The target is a bacterial glyoxalase.

Target sequence: MKAIKLRPFIPSGEDYELAMRFFEELGFEKGYSDSGLSIFRSGEQEFFLQNYHNQEMQHNLMVELEVENLDDCWQQIDVIAKSGLYPIRAKEPMDYPWGKREVHLVDPAGVCWHISQTK

Starting nanobody, numbered sequentially along the chain: QVQLQESGGGLVQAGGSLRLSCAASGSISSFYLLGWYRQAPGKQRELVAVIIRGSAGYADSVKGRFTISRDNAKNTVYLQMDSLRPEDTAVYYCNADEMSPNGGDYWGQGTQVTVSS

Structure prediction before any mutation:
């Protein structure tokens, strides 16, 4: 098998519109979008935001997103978190044992994103 | 809501062993992250060992010498430190984090480990 693209389906939680605004503010570009599904892109990386709520799935899903400049991403994430507009939480950048510096971001659905940069 | 209390620190000769314990005042079984950090004088706090969803990871400086583990029945996290070196001298902190939108990042007060040559 020679894959061309891999795109996960990420649940929005209960408030699909709020989740869409969060990911746009975080810097993803929204492409195709309807009431049930939206495609978000950053560079060549894509995911589907699905209008779907399942607390068990949301609590157990983990996503890693490697970025070019983690400090720039952290500044943006910190501002968004401090705005109070979204039910999110972010843990400051730390060096982790697997050789990456990471920000851990809980999105509005409760999904944990490991925003990383190779050290 | 959860309080963490480290114990087991102290003075030990190089090559020796210590076992740190971190007792939680409540259940830790559902926590996303359980970890041990250390901070030597004049240095930044660094991650030593972590469990995320049951997967353990270690800083390169301690890999093969330190082991993180948990006992959910006792609500306790452990750091077994073997083959200790003077450069392991630091205050060791326990961290437990729920990683939820409404918080739940808990830290202990720290326990001193001093390794003499």
């Amino acid at each position: 098998m020679k894959a061309i693209k891999l795109r996960p389906f990420i649940p929005s939680g209960e408030d699909y519109e709020l989740a869409m605004r969060f990911f746009e503010e975080l810097g993803f570009e929204k492409g195709y979008s309807d009431s049930g599904l939206s495609i978000f892109r950053s560079g060549e990386q894509e995911f589907f935001l699905q209008n779907y709520h399942n607390q068990e799935m949301q609590h157990n899903l983990m996503v890693e997103l490697e970025v070019e400049n983690l400090d720039d991403c952290w500044q943006q994430i910190d501002v968004i978190a401090k705005s109070g507009l979204y039910p999110i939480r972010a843990k400051e950048p730390m060096d982790y044992p697997w050789g990456k510096r990471e920000v851990h971001l809980v999105d509005p659905a409760g999904v944990c994103w490991h925003i990383s940069q190779t050290k | 809501q959860v309080q963490l209390q480290e114990s087991g620190g102290g003075l030990v000769q190089a090559g020796g062993s210590l076992r740190l314990s971190c007792a939680a005042s409540g259940s830790i079984s559902s926590f996303y992250l359980l970890g041990w950090y250390r901070q030597a004088p004049g240095k930044q706090r660094e991650l030593v060992a972590v469990i995320i969803r049951g997967s353990a990871g270690y800083a390169d400086s301690v890999k093969g010498r330190f082991t993180i583990s948990r006992d959910n029945a006792k609500n306790t996290v452990y750091l077994q430190m073997d083959s200790l070196r003077p450069e392991d001298t630091a205050v060791y902190y326990c961290n437990a984090d729920e990683m939820s939108p409404n918080g739940g990042d808990y830290w202990g007060q720290g326990t001193q480990v001093t390794v003499s040559s």

All structures and binding effects here were computed rather than measured, and they may be mistaken.

The sequence containing Y58D, in CDR2, was predicted to bind the target far more tightly than the starting nanobody. The starting complex could not be modelled reliably, whereas the new one could, although Asp58 only grazed the target's Pro97. So faint a contact did not explain the gain. This design became the parent, the best so far and the basis for further mutations.

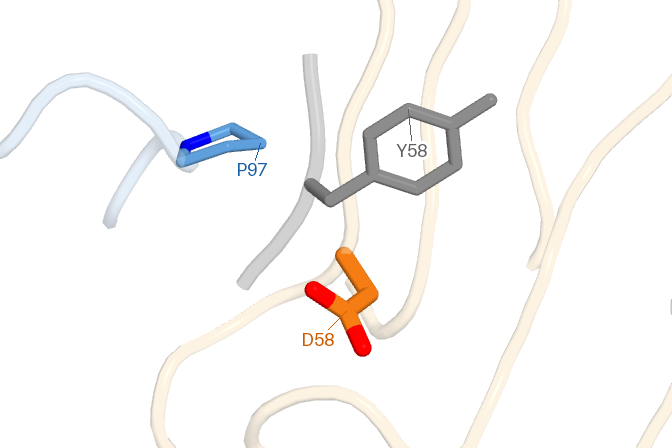
Y58D near the target's Pro97, with the old side chain in gray, the new one in orange and target residues in blue. Each close-up shows one of several predicted models, with close polar atoms joined by dashes; only those that persist from model to model count as bonds in the text.

The predicted affinity of the G57P variant came out behind the parent's. Gly57 in CDR2 had brushed the target's Pro97, but proline made no lasting contact. Elsewhere, the binder's Tyr32 left Met62 for His104, Ile52 lost Tyr96, and Arg45 lost its salt bridge to Glu92. Proline restricts the backbone and may have shifted how the nanobody sat.

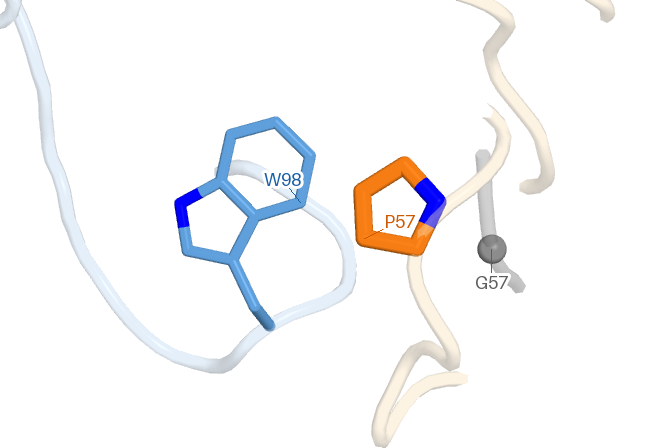
G57P near the target's Trp98, with the old binder laid onto the new pose.

For G57K, the affinity prediction was a steep decline from the parent. Lysine rested against the target's Pro97 and Trp98, but the binder's Tyr32 again moved from Met62 to His104, and its Arg45 and Asn95 lost their bonds to Glu92 and Lys91. The added local contact apparently came at the expense of the wider fit.

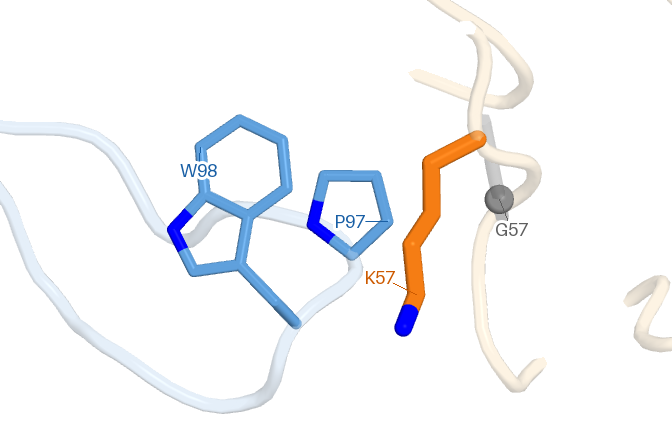
G57K beside the target's Pro97 and Trp98.

In the S100R+P101Y variant, the modelled interaction with the target was strengthened. In CDR3, Ser100 had made a backbone hydrogen bond to the target's Arg89, while Arg100 lay against His59 instead. Pro101 had touched Pro87, Val106 and Gly110, while Tyr101 settled against Pro87 and Ile88, a nonpolar surface suited to an aromatic ring. Either mutation could have supplied the gain, and both passed into the new parent.

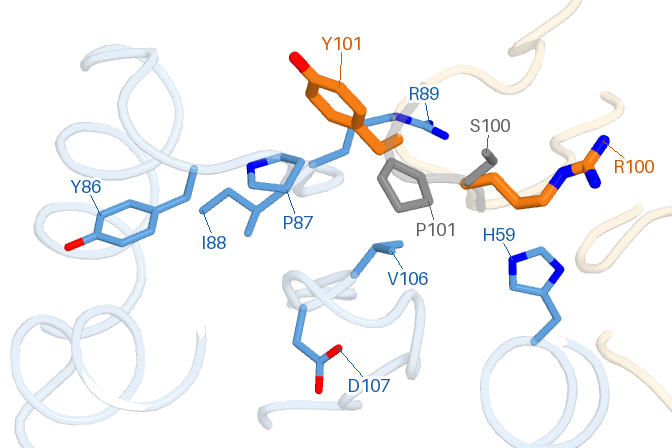
S100R+P101Y with target residues including His59, Pro87, Ile88 and Arg89.

The design containing D58F was expected to bind far more loosely than the parent. Phenylalanine skimmed the target's Pro97 just as aspartate had, but the binder's Asp60 lost its salt bridge to Lys119, and Asn95 its hydrogen bond to Lys91. Both aromatic residues seen at position 58 had now fared much worse than aspartate, suggesting an indirect benefit from its small size or charge.

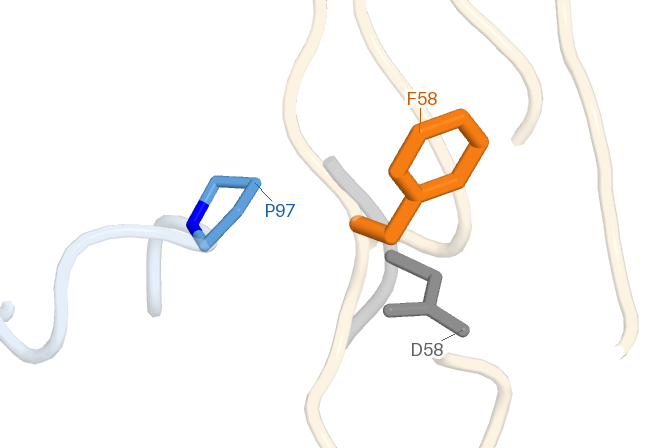
D58F near the target's Pro97.

Set against the parent, the V50A variant fell far behind in computed affinity. Val50 in CDR2 had nestled against the target's Pro97 and Trp98, whereas alanine scarcely reached Pro97. The binder's Arg53 also lost its hydrogen bond to the His59 backbone. Removing valine's two methyl groups probably left this hydrophobic patch underfilled.

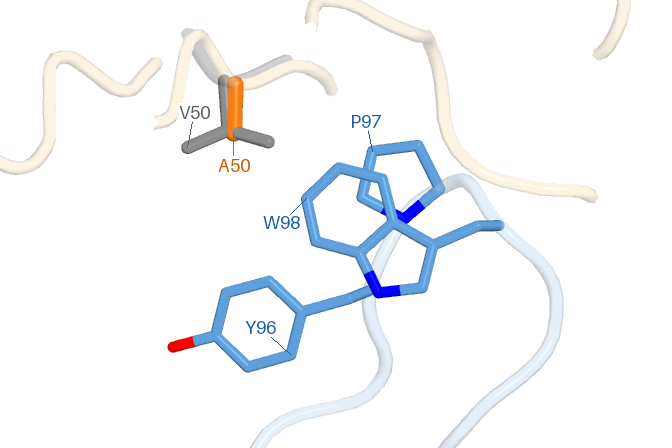
V50A facing the target's Tyr96, Pro97 and Trp98.

The affinity forecast for N95F was a decline from the parent. Asn95, just before the CDR3 loop's tip-forming stretch, had hydrogen-bonded to the target's Lys91. Phenylalanine has no side-chain oxygen to accept that bond and made only glancing contact. The binder's Asp105 also lost its salt bridge to Lys91, so the lysine was probably left short of polar partners.

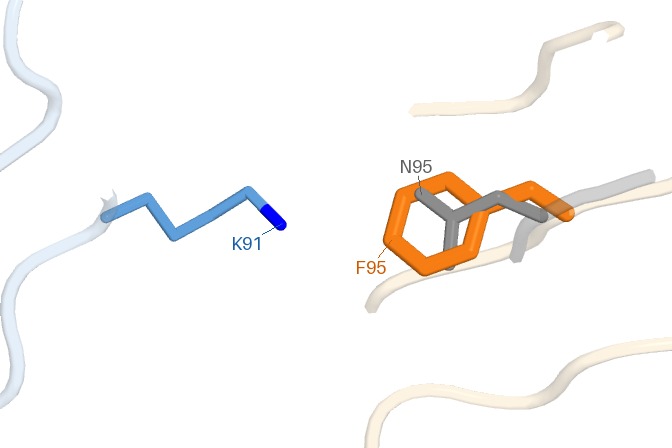
N95F next to the target's Lys91.

In the V50L+Y101W variant, the predicted interaction was greatly weakened. Leu50 added the target's Tyr96 to valine's contacts with Pro97 and Trp98, and Trp101 covered Pro87 and Ile88 as tyrosine had. However, the binder's Leu47 lost Tyr96, and Asn95 and Asp105 both let go of Lys91. Extra bulk may have displaced these neighbours, though neither mutation could be singled out.

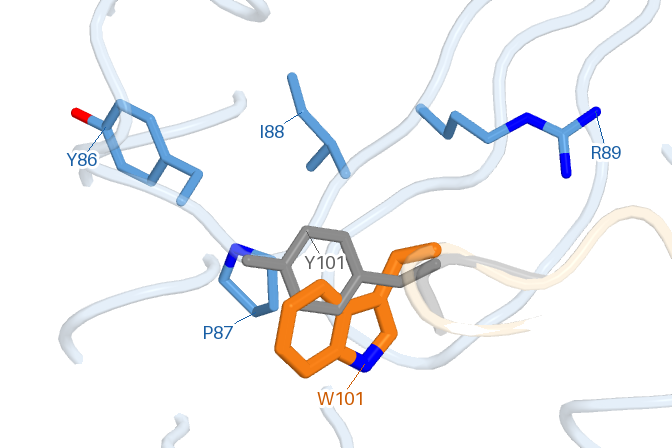
Y101W beside the target's Tyr86, Pro87, Ile88 and Arg89.

The sequence containing Y32T+D58N was predicted to bind much more loosely than the parent. Tyr32 in CDR1 had lain against the target's Met62, Cys112 and His114 and hydrogen-bonded to His114, while Asp58 had brushed Pro97. With the ring removed at one position and the charge at the other, no dependable binding arrangement emerged. Either loss could have been responsible.

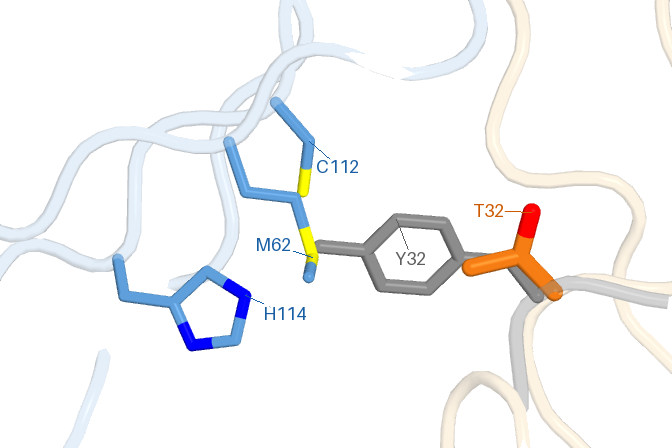
Y32T with the target's Met62, Cys112 and His114.

The M99S variant came out far behind the parent in modelled affinity. Met99 in CDR3 had fitted against the target's Lys91, His104 and Val106, and with serine the nanobody could no longer be placed reliably. A long, flexible, nonpolar side chain can mould itself to such a surface, and short, polar serine probably removed an anchor.

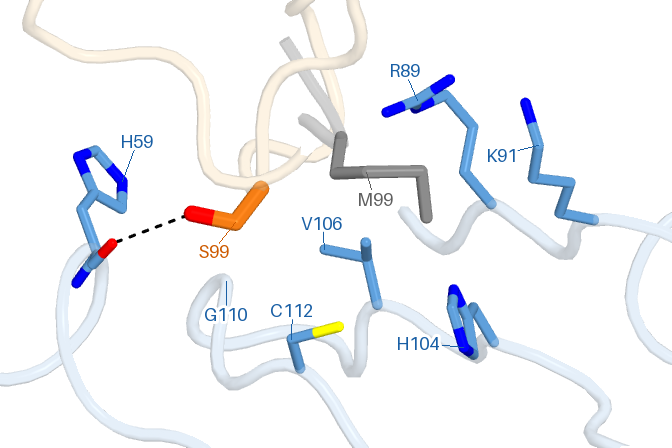
M99S among target residues including Lys91, His104 and Val106.

For Y32L+G57S, the computed affinity dropped sharply from the parent's. The binding arrangement became uncertain, so nothing could be identified in place of Tyr32's contacts with the target's Met62, Cys112 and His114, or Gly57's light touch on Pro97. Leucine is hydrophobic but lacks tyrosine's flat ring and hydroxyl. Other replacements of Gly57 had hurt on their own, however, so serine may also have contributed.

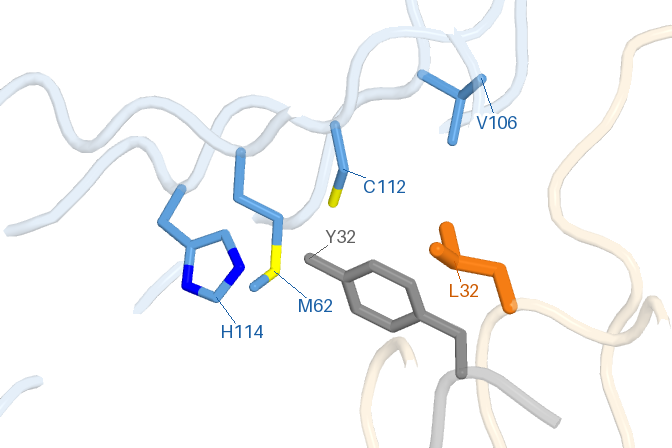
Y32L with the target's Met62, Val106, Cys112 and His114.

In the Y32S+N95Y variant, the interaction was predicted to be severely weakened. The mutations removed both the binder's aromatic ring at Met62, Cys112 and His114 and the amide that had bonded to Lys91, and no trustworthy complex resulted. Serine was probably too short for the first site, and tyrosine may have been too bulky for the second, but their effects could not be separated.

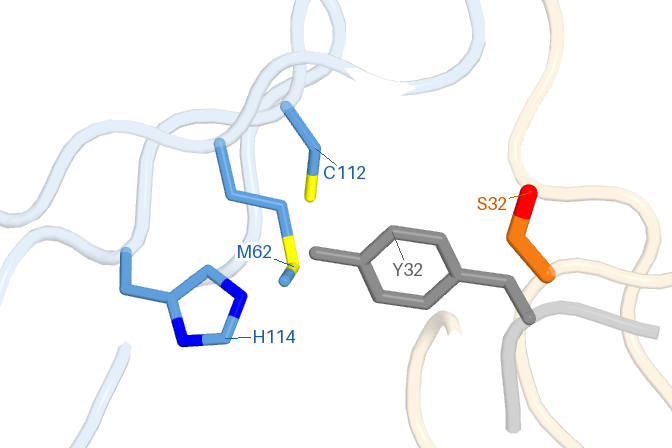
Y32S with the target's Met62, Cys112 and His114.

The design containing Y32F was expected to hold the target far more loosely than the parent. Phenylalanine still lay against the target's Met62 and Cys112 but lost both the packing and the hydrogen bond with His114. The binder's Asn95 also lost its bond to Lys91. Since only a hydroxyl had been removed, that group appeared important for positioning the ring and perhaps the wider interface.

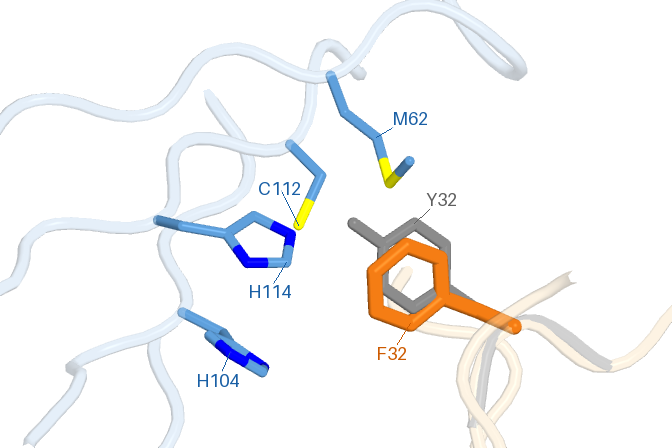
Y32F with the target's Met62, His104, Cys112 and His114.

The predicted affinity of the L33E variant came out ahead of the parent's. Leu33 in CDR1 had made only marginal contact with the target's Lys91, Tyr96 and His104, whereas glutamate formed a salt bridge with Lys91. The binder's Asn95 and Asp105 gave up their bonds to that lysine, and Tyr32 stopped packing against His114 but kept its hydrogen bond. A well-placed negative charge apparently outweighed these losses, and this design became the parent.

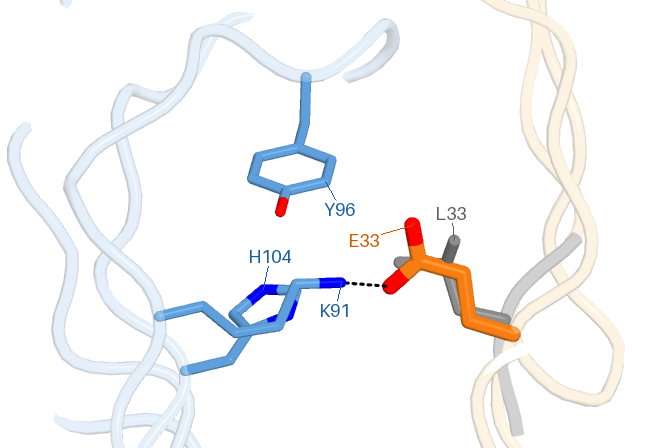
L33E with the target's Lys91, Tyr96 and His104.

The affinity prediction for Y32W+V50L was a decline from the parent. Trp32 kept the target's Met62 and Cys112 and reached Asn60, but made no hydrogen bond to His114. Leu50 exchanged Pro97 and Trp98 for Tyr96. The binder's Leu47, Arg53 and Ser55 also lost contacts with Tyr96, the His59 backbone and Trp98, respectively. Both designs with Leu50 had parted Leu47 from Tyr96, hinting at crowding, though Leu50 was never tested alone.

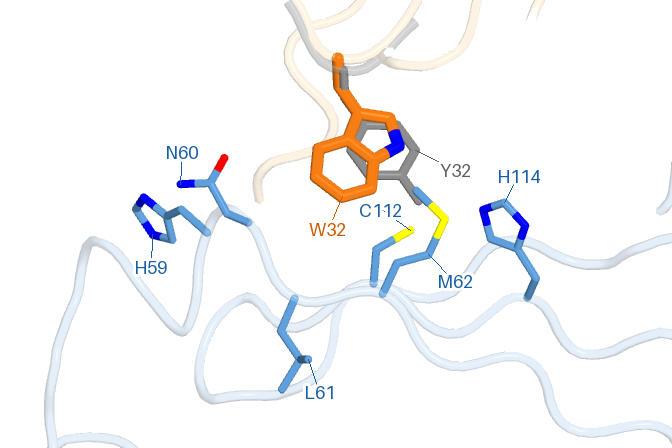
Y32W among target residues including Asn60, Met62, Cys112 and His114.

In the I52L+D58M variant, the computed interaction was weakened. In CDR2, Ile52 had touched the target's Tyr96, Trp98 and His114, and the differently branched leucine swapped Tyr96 for Met62. Met58, like aspartate, only grazed Pro97. The binder's Tyr32 regained its packing against His114, but Ser55 lost Trp98 and Asp60 lost its salt bridge to Lys119. That bridge had also vanished with D58F, suggesting that Asp58 helped maintain it, although either mutation could have caused the decline.

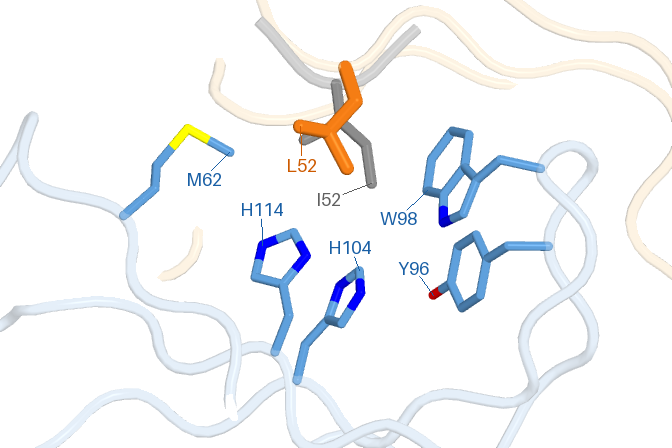
I52L with target residues including Met62, Tyr96, Trp98 and His114.

The sequence containing G57Y was predicted to bind far more loosely than the parent. Tyrosine lay against the target's Pro97 and Trp98, where glycine had hardly made contact, but the binder's Val50 and Ser55 lost Trp98, and Ile52 lost Tyr96. As with lysine, a new contact displaced established ones. Glycine's small size or backbone freedom probably allowed the rest of CDR2 to sit properly.

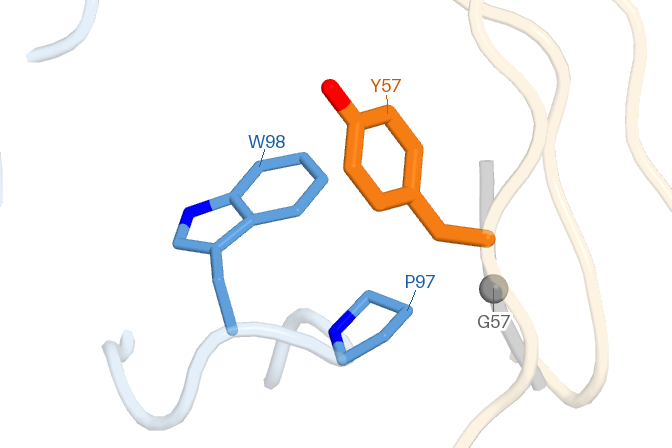
G57Y beside the target's Pro97 and Trp98.

The best design overall carried L33E+Y58D+S100R+P101Y. It had a confidently modelled interface and was predicted to bind far better than the starting nanobody.

Final sequence: QVQLQESGGGLVQAGGSLRLSCAASGSISSFYELGWYRQAPGKQRELVAVIIRGSAGDADSVKGRFTISRDNAKNTVYLQMDSLRPEDTAVYYCNADEMRYNGGDYWGQGTQVTVSS

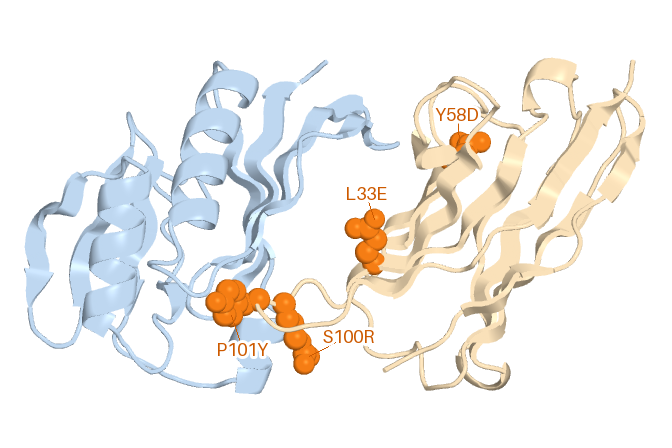
The whole final complex, with the target in pale blue, the binder in pale orange and side chains that differ from the start as orange spheres.

The predictions favored a binder that matched the target's nonpolar patches closely and paired its positive charges with acids. The binder's Tyr32 supplied a ring for Met62 and Cys112 and a hydroxyl for His114, while long, nonpolar Met99 covered Lys91, His104 and Val106. Medium-sized hydrophobic Val50 and Ile52, helped by Tyr37, Leu47 and Ser55, fitted the target's stretch from Met94 to Trp98. Among the binder's acids, Glu33 and Asp97 paired with Lys91, Asp97 and Asp105 with Arg89, and Asp60 with Lys119. Its Arg53 hydrogen-bonded to His59 and Asn60, and the jointly introduced Arg100 and Tyr101 met His59 and the Pro87–Ile88 patch, respectively.

The predictions also favored keeping the binder's Gly57 and Asp58, despite their minimal direct contact. They weighed against shrinking Val50 or Met99, removing Tyr32's hydroxyl, and placing aromatic rings at positions 57, 58 or 95. Above all, they discouraged bulk that gained a local contact while displacing those the interface already had.